Side-chain swaps in a minibinder against a DUF4176 domain protein

How do you cover a surface that is greasy in one place, charged in another and edged by loops, all with one small scaffold? That is the problem posed by this site on a DUF4176 domain-containing protein from Eubacteriales. Our 65-residue binder approaches it with two helices and an N-terminal tail. All structures and binding effects here are computed estimates that only experiments could confirm.

Target: MKSLIPAGSIVLLKNAVKRLMVIGVLQQKHSETANGIPAVYDYIGVPYPEGYIGADSAFLFNHEDIKDIVFTGFEDEEREGFLEILSTVYDSARETAEKEADETKEADETK

Starting binder: NPAEPASSASNMTPKERRDARRFFRAAIRAARKMLRDAKRAGSSKLTIYLIKSVLKQSQFNLRQA

Predicted structure:
């Protein structure tokens, strides 16, 4: 299972000078969007220490973009429960979306 | 700055946008089913809250796609 860092973590991205605070974990694999799986980012973060100051202050990035994990956020059973629920929902969504993408392709091919 | 602004949906190709929307619509359906099942099973208030949070996150992501 791919282990993402928790919300509350502070990171420095490659080729960046400004640290970000992770404020959300989107729970998608790093794999590309083959077979109808969307390109989804692992994290959403805001500038540290400024925090959230509007939609333009939030940034999407992936685990491989991280150069340095300055601080690892809080981990507990509630976080694990949230991740399990999210993973279950996303696994089901991936399967359904792949079926729907295949059905659309078959319909187009029969025209 | 290597990160991509969260407010920008214009960074997706048309195919990526369609795929993302299909995925998050499916996620919303799955989360709603899980919520119904959890309520029928008498799951804890915390579990119900977490499922609702996943549903809300999926709805947000659909709007961003």
């Amino acid at each position: 299972m791919k282990s993402l860092i928790p919300a509350g973590s502070i990171v420095l991205l490659k080729n960046a000078v400004k640290r970000l605070m992770v404020i959300g974990v989107l729970q998608q694999k790093h794999s590309e969007t083959a077979n109808g799986i969307p390109a989804v980012y692992d994290y959403i973060g805001v500038p540290y220490p400024e925090g959230y100051i509007g939609a333009d202050s939030a940034f999407l990035f992936n685990h491989e973009d991280i150069k340095d994990i300055v601080f690892t956020g809080f981990e507990d059973e509630e976080r694990e429960g949230f991740l399990e629920i999210l993973s279950t929902v996303y696994d089901s969504a991936r399967e359904t979306a792949e079926k729907e993408a295949d059905e659309t392709k078959e319909a187009d091919e029969t025209k | 700055n290597p990160a991509e602004p969260a407010s920008s949906a214009s960074n997706m190709t048309p195919k990526e946008r369609r795929d993302a929307r299909r995925f998050f619509r499916a996620a919303i359906r799955a989360a709603r089913k899980m919520l119904r099942d959890a309520k029928r099973a008498g799951s804890s208030k915390l579990t119900i809250y977490l499922i609702k949070s996943v549903l809300k996150q999926s709805q947000f992501n659909l709007r961003q796609a």

Swaps are always in the binder. Each design is compared with the parent, meaning the best design so far, initially the starting binder.

Design 1. Ala20Tyr + Ala31Phe is predicted to be severely damaging. In the parent, helix 1 grazes target Pro38 with Ala20 and rests against target Val89 with Ala31. The variant has no reliable pose, so its contacts are unknown. An aromatic ring may not fit where a methyl group already meets the target, but neither swap is tested alone.

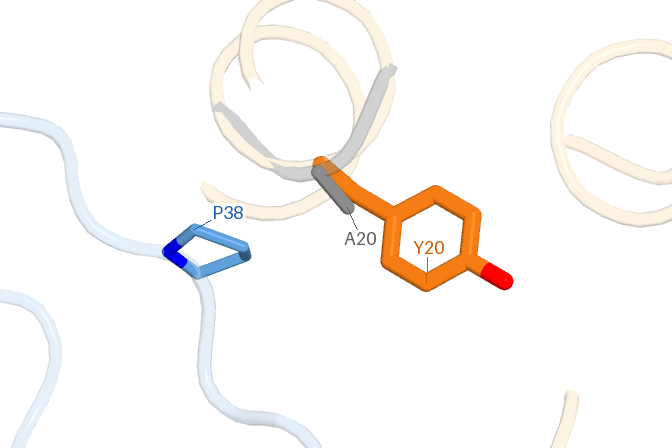
Ala20Tyr beside target Pro38, overlaid on the parent's pose, with the old side chain gray, the new one orange and target residues blue. Throughout, dashed lines are the polar contacts of just the one model drawn; the text goes by what most predictions agree on, which may be fewer bonds.

Design 2. With Pro2Tyr + Val54Tyr, the modelled interaction gets much weaker, and no dependable pose emerges. Pro2, in the tail, had touched target Leu13. Val54, in helix 2, had nestled among target Phe82, Ile85, Leu86 and Val89. Crowding that hydrophobic patch with a large, polar-tipped ring seems the likelier problem.

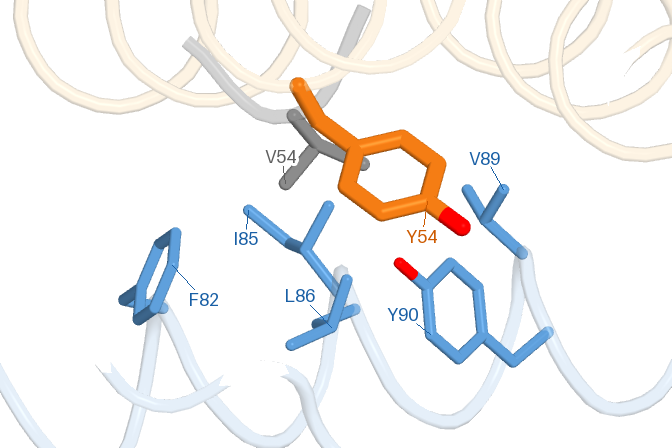
Val54Tyr overlaid on the parent's pose, with target Phe82, Ile85, Leu86, Val89 and Tyr90.

Design 3. Pro2Val + Ala20Phe + Phe23Leu leaves predicted binding essentially unchanged. Val2 lets go of target Leu13. In helix 1, Leu23 keeps target Tyr90, Ala93 and Arg94 but loses Gln28 and Pro38, while Phe20 reaches target Lys29, Pro38 and Val40. The new ring may compensate for the old one. Since position 20 can accept an aromatic, suspicion in design 1 shifts toward Phe31. The parent stays.

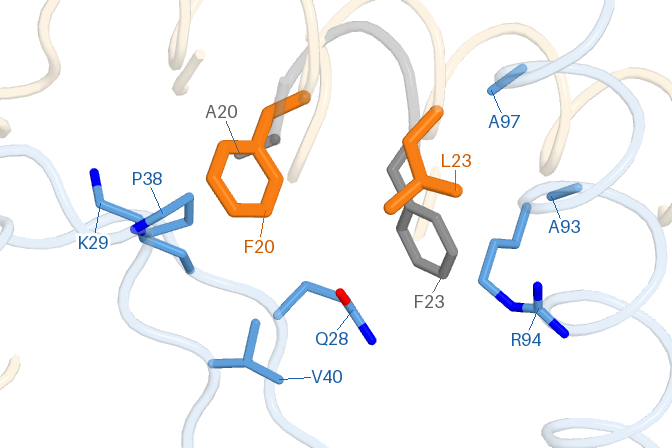
Phe23Leu and Ala20Phe among target Gln28, Lys29, Pro38, Val40, Ala93, Arg94 and Ala97.

Design 4. Arg22Lys + Gln57Pro + Asn61Gln underperforms in silico. Arg22 of helix 1 had lain along target Ala97, Glu100 and Ala101, whereas lysine only brushes Glu100, and the binder's Arg29 loses its salt bridge to that glutamate. Pro57 gives up faint contacts and may distort helix 2. Gln61 gains a hydrogen bond to target His30, apparently too little to compensate.

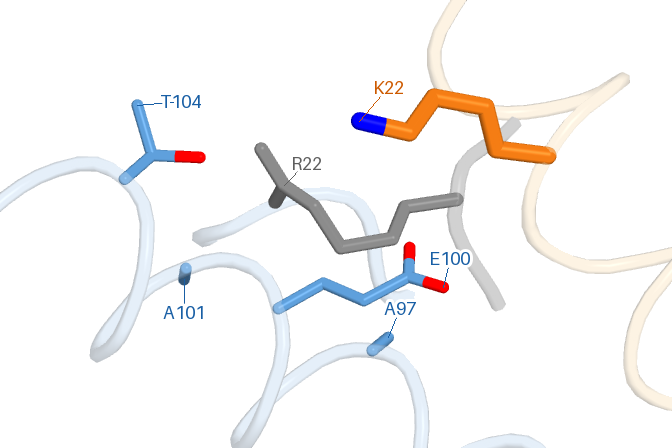
Arg22Lys next to target Ala97, Glu100, Ala101 and Thr104.

Design 5. Ala26Trp + Leu46Arg + Gln57Phe is predicted to be tolerated, with no clear gain to displace the parent. Trp26 retains alanine's contacts with target Ala93 and Thr96 and adds a hydrogen bond to Glu100. In helix 2, Phe57 settles against target Phe82 and Leu86, while Arg46 loosens the contact with target Glu78. The binder's Arg29 salt bridge and much of Arg22's packing disappear, so gains and losses may cancel.

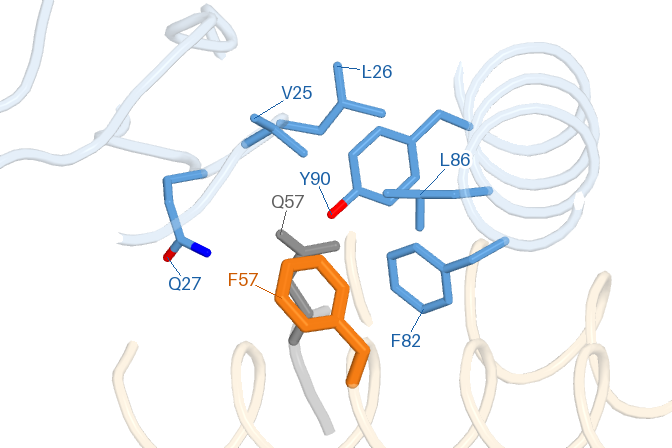
Gln57Phe with target Val25, Leu26, Gln27, Phe82, Leu86 and Tyr90.

Design 6. Predicted binding is improved by Asn1Ser + Tyr49Arg, which becomes the parent. The tail's tip shifts from skimming target Asn15 and Ala16 to skimming Asp65, and position 49 in helix 2 has no steady contact before or after. Binder Leu50 picks up target Gly81, while binder Ser7 loses target Ala55 and Asp56. These contacts do not explain the gain.

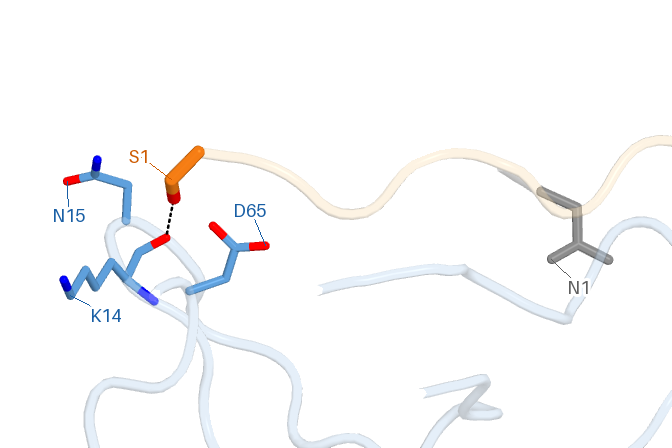
Asn1Ser near target Lys14, Asn15 and Asp65, with the old binder overlaid on the new pose.

Design 7. The calculation strongly disfavors Met34Phe + Ile51Trp + Ser53Asn. In helix 1, Phe34 keeps target Thr88 and Val89 but trades Ile85 for Ser92. In helix 2, Trp51 spreads from target Ile85 onto Thr88 and Val89, and Asn53 loses a slight touch on target Phe82. Two bulky rings now share the surface that methionine covered, and may keep the helices from seating well.

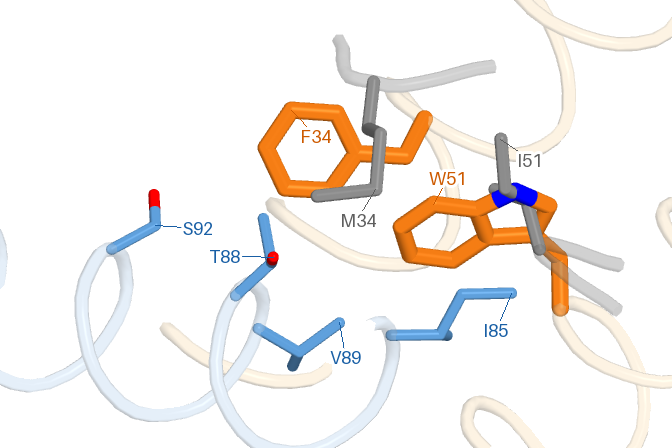
Met34Phe and Ile51Trp against target Ile85, Thr88, Val89 and Ser92.

Design 8. For Glu4Asp + Glu16Ile + Phe23Val, predicted binding is sharply reduced. Asp4 loses glutamate's salt bridge to target Lys29, its packing on Tyr41 and its backbone hydrogen bond with Leu60. Ile16, in helix 1, leaves target Ser31 and Thr33. Val23 still meets the target helix around Tyr90 but no longer reaches Gln28, Ile37 or Pro38. The pose shifts and the tail loses further contacts, so several anchors appear to give way together.

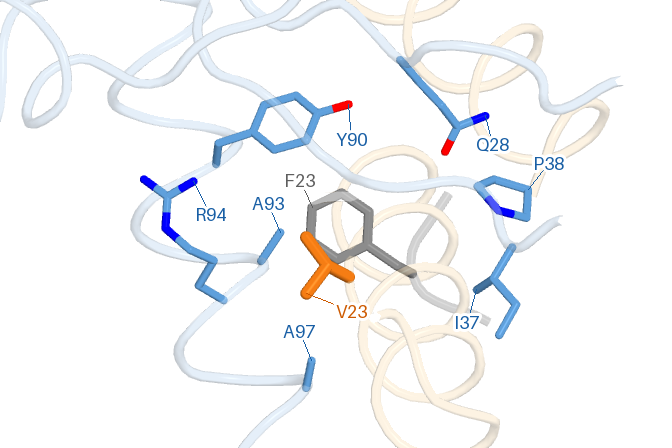
Phe23Val with target Gln28, Ile37, Pro38, Tyr90, Ala93, Arg94 and Ala97.

Design 9. Ala6Glu + Ala26Glu + Leu50Asp falls far behind the parent in silico. Glu6 keeps the tail's backbone bond to target Ala58 but exchanges packing on Ala58 and Leu60 for Ile44. Glu26 sits close to target Glu100, whose salt bridge with binder Arg29 is lost. Asp50 approaches target Glu78 and gives up leucine's contact with Ile85. Like-charge repulsion and lost hydrophobic packing are both plausible causes.

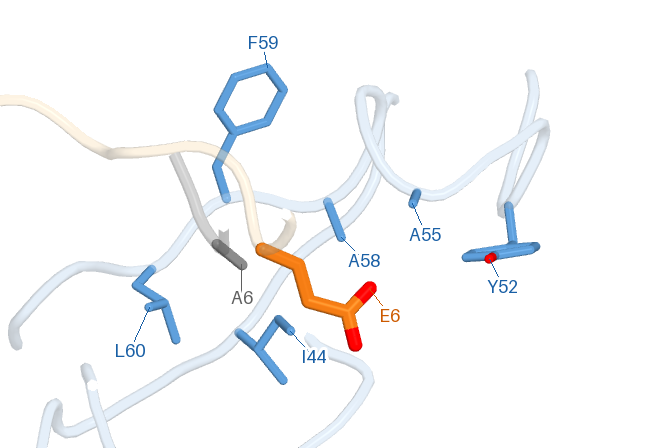
Ala6Glu near target Ile44, Tyr52, Ala55, Ala58, Phe59 and Leu60.

Design 10. The modelled interaction gets stronger with Glu4Gly + Leu46Gln + Phe60His, and all three swaps carry forward. Gly4 gives up the side-chain contacts with target Lys29 and Tyr41 but keeps the backbone bond to Leu60. Binder Ser1 now lies against target Tyr41, and the backbones of Ser1 and Pro2 hydrogen-bond to target Asn62 and Tyr41, respectively. Glycine may let the tail settle closer. In helix 2, Gln46 meets target Glu78 as leucine did, and position 60 stays off the interface.

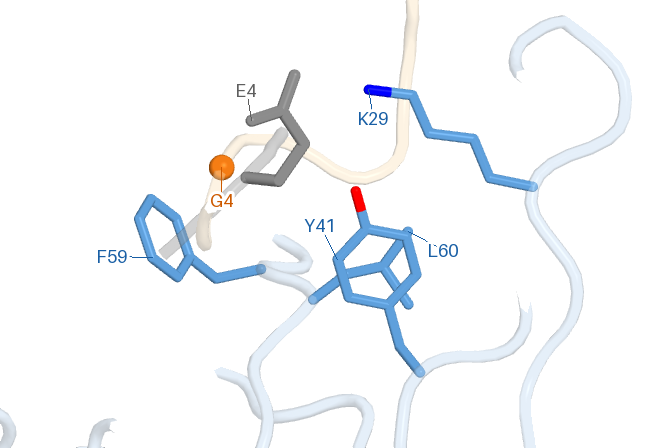
Glu4Gly beside target Lys29, Tyr41, Phe59 and Leu60.

Design 11. Arg22Ile + Phe23Pro + Ala27Thr is heavily disfavored by the calculation. Ile22 abandons the target surface around Glu100. Pro23 retains only target Ile37 and Pro38, losing the helical side of phenylalanine's site, and proline may also kink helix 1. Thr27 stays on target Tyr90 and adds a hydrogen bond to Gln28, seemingly a poor return for those losses.

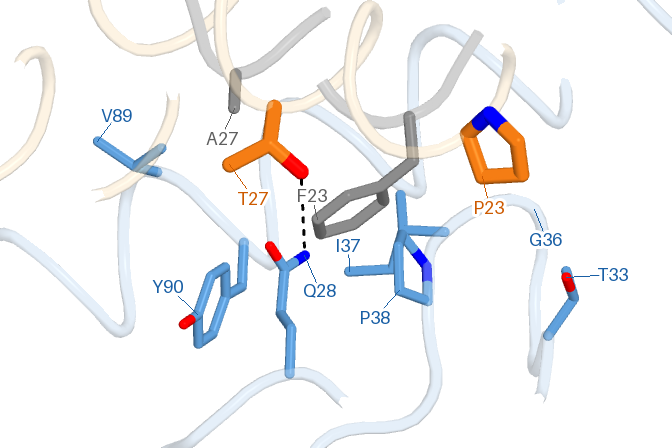
Phe23Pro and Ala27Thr with target Gln28, Thr33, Gly36, Ile37, Pro38, Val89 and Tyr90.

Design 12. Ser7Thr + Leu50Tyr + Ala65Gln makes the modelled interaction far weaker. Thr7 sits more firmly on target Ala55, and the C-terminal Gln65 drops a faint contact with target His30. Tyr50 keeps target Glu78, Phe82 and Ile85 but loses Gly81, while binder Val54 comes off Ile85. A glycine lets a partner helix approach closely, and the larger ring may prop it away.

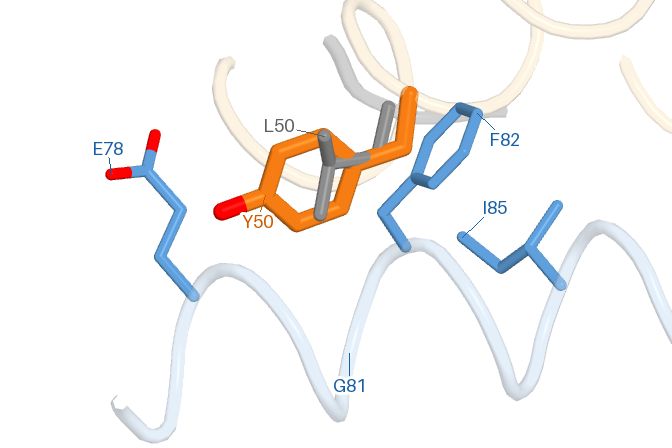
Leu50Tyr against target Glu78, Gly81, Phe82 and Ile85.

Design 13. Predicted binding is reduced with Gly4Glu + Ala26Gly. Glu4 recovers its salt bridge to target Lys29 and its packing on Tyr41, but the contacts that binder Ser1 and Pro2 gained in design 10 vanish. This supports the idea that glutamate competes with the tail's tip for Tyr41. Gly26 also loses most of alanine's contact with target Ala93 and Thr96 and may loosen helix 1, so either swap could be responsible.

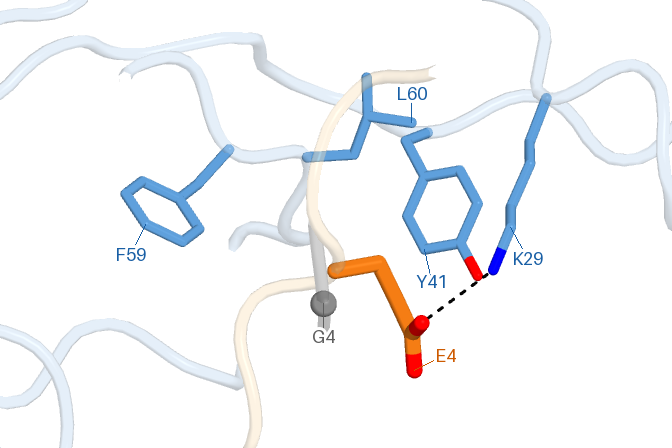
Gly4Glu with target Lys29, Tyr41, Phe59 and Leu60.

Design 14. Asp19Pro + Arg22Met + Ala31Met is predicted to be very damaging, and yields no trustworthy pose. The parent's residues, all in helix 1, meet target Gly36, the Glu100 region and Val89, respectively. A helix-breaking proline, a lost positive charge and renewed crowding at position 31 are all reasonable suspects that cannot be separated here.

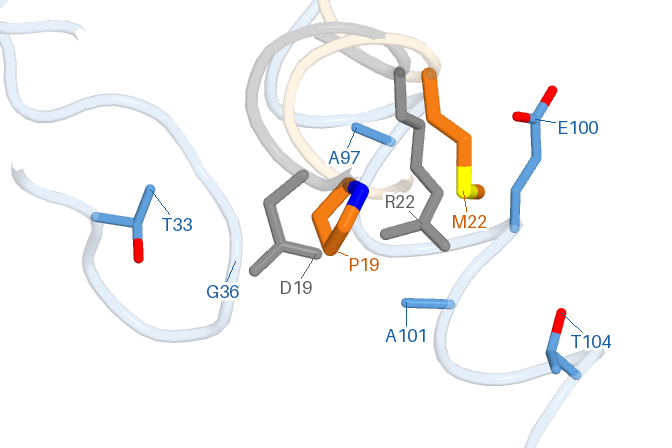
Arg22Met and Asp19Pro near target Thr33, Gly36, Ala97, Glu100, Ala101 and Thr104.

Design 15. Lys15Met + Arg49Lys + Asn61Lys outperforms the parent in silico and replaces it. Near the end of helix 2, Asn61 had rested on target His30, while the longer lysine hydrogen-bonds to target Gln27 and Gln28. That is the likeliest source of the gain, since position 15 in helix 1 makes no steady contact either way and Lys49 drops a salt bridge that arginine had by now formed with target Glu78. The backbone bonds from binder Ser1 and Pro2 also go, so they appear dispensable.

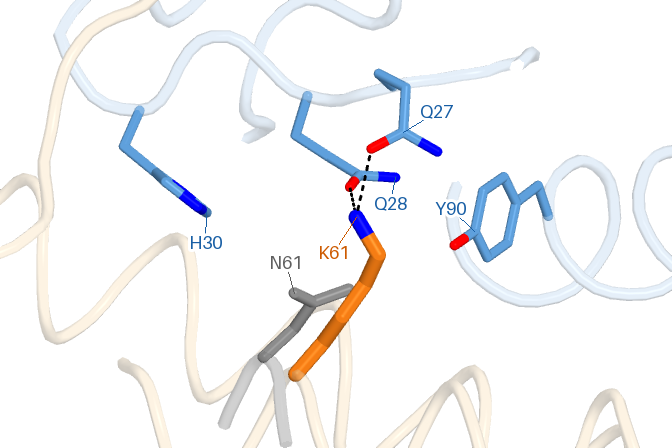
Asn61Lys with target Gln27, Gln28, His30 and Tyr90.

Design 16. With Ser7Thr + Arg22Ser, the modelled interaction gets weaker. Thr7 loses only glancing contacts with the target loop from Lys29 to Ser31. Ser22 hardly reaches target Glu100, where arginine had packed along Ala97, Glu100 and Ala101 and hydrogen-bonded to Thr104. Losing that reach is the more likely cause.

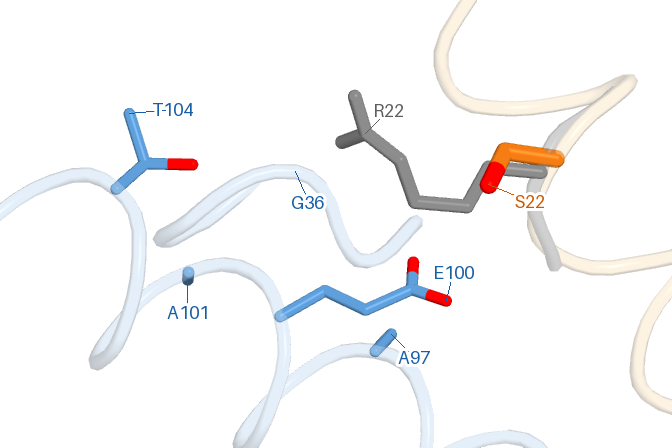
Arg22Ser near target Gly36, Ala97, Glu100, Ala101 and Thr104.

The best overall is design 15, which is predicted to bind far better than the start and has a confidently modelled interface. It carries Asn1Ser + Glu4Gly + Lys15Met + Leu46Gln + Tyr49Lys + Phe60His + Asn61Lys.

Final binder: SPAGPASSASNMTPMERRDARRFFRAAIRAARKMLRDAKRAGSSKQTIKLIKSVLKQSQHKLRQA

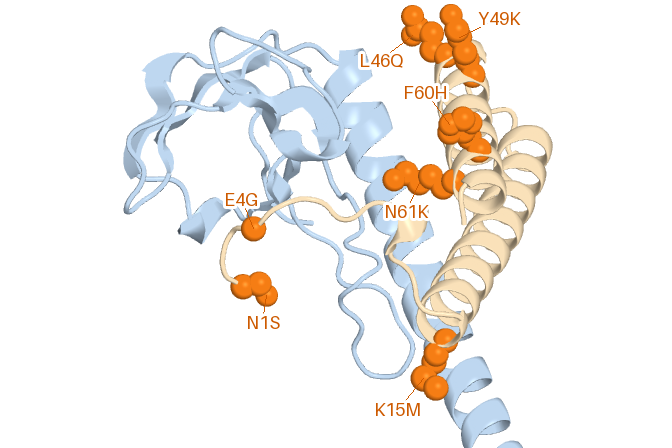
The whole final complex, with the target pale blue, the binder pale orange and side chains that differ from the start as orange spheres.

So what does this target want? The swaps came in groups, so these preferences are inferences. Against the target's hydrophobic patch from Phe82 to Val89, the predictions favor aliphatic binder residues: Ala31, Met34, Leu50, Ile51 and Val54. Every design that puts an aromatic at one of those positions scores far lower, although position 57 nearby tolerates one.

Binder position 23 suits a large hydrophobe linking the target's Pro38 loop to the helix around Tyr90. Phenylalanine does this, and leucine is tolerated in a design that also has Phe20. Near target Glu100, the predictions favor the reach and positive charge of binder Arg22 and Arg29. Lys61 supplies a long hydrogen-bond donor for target Gln27 and Gln28, and the tail does best with small Gly4 and Ala6, backbone-bonded to target Leu60 and Ala58.

The calculations argue against acids facing target Glu78 or Glu100, prolines within the helices, and extra bulk where the binder already fits closely.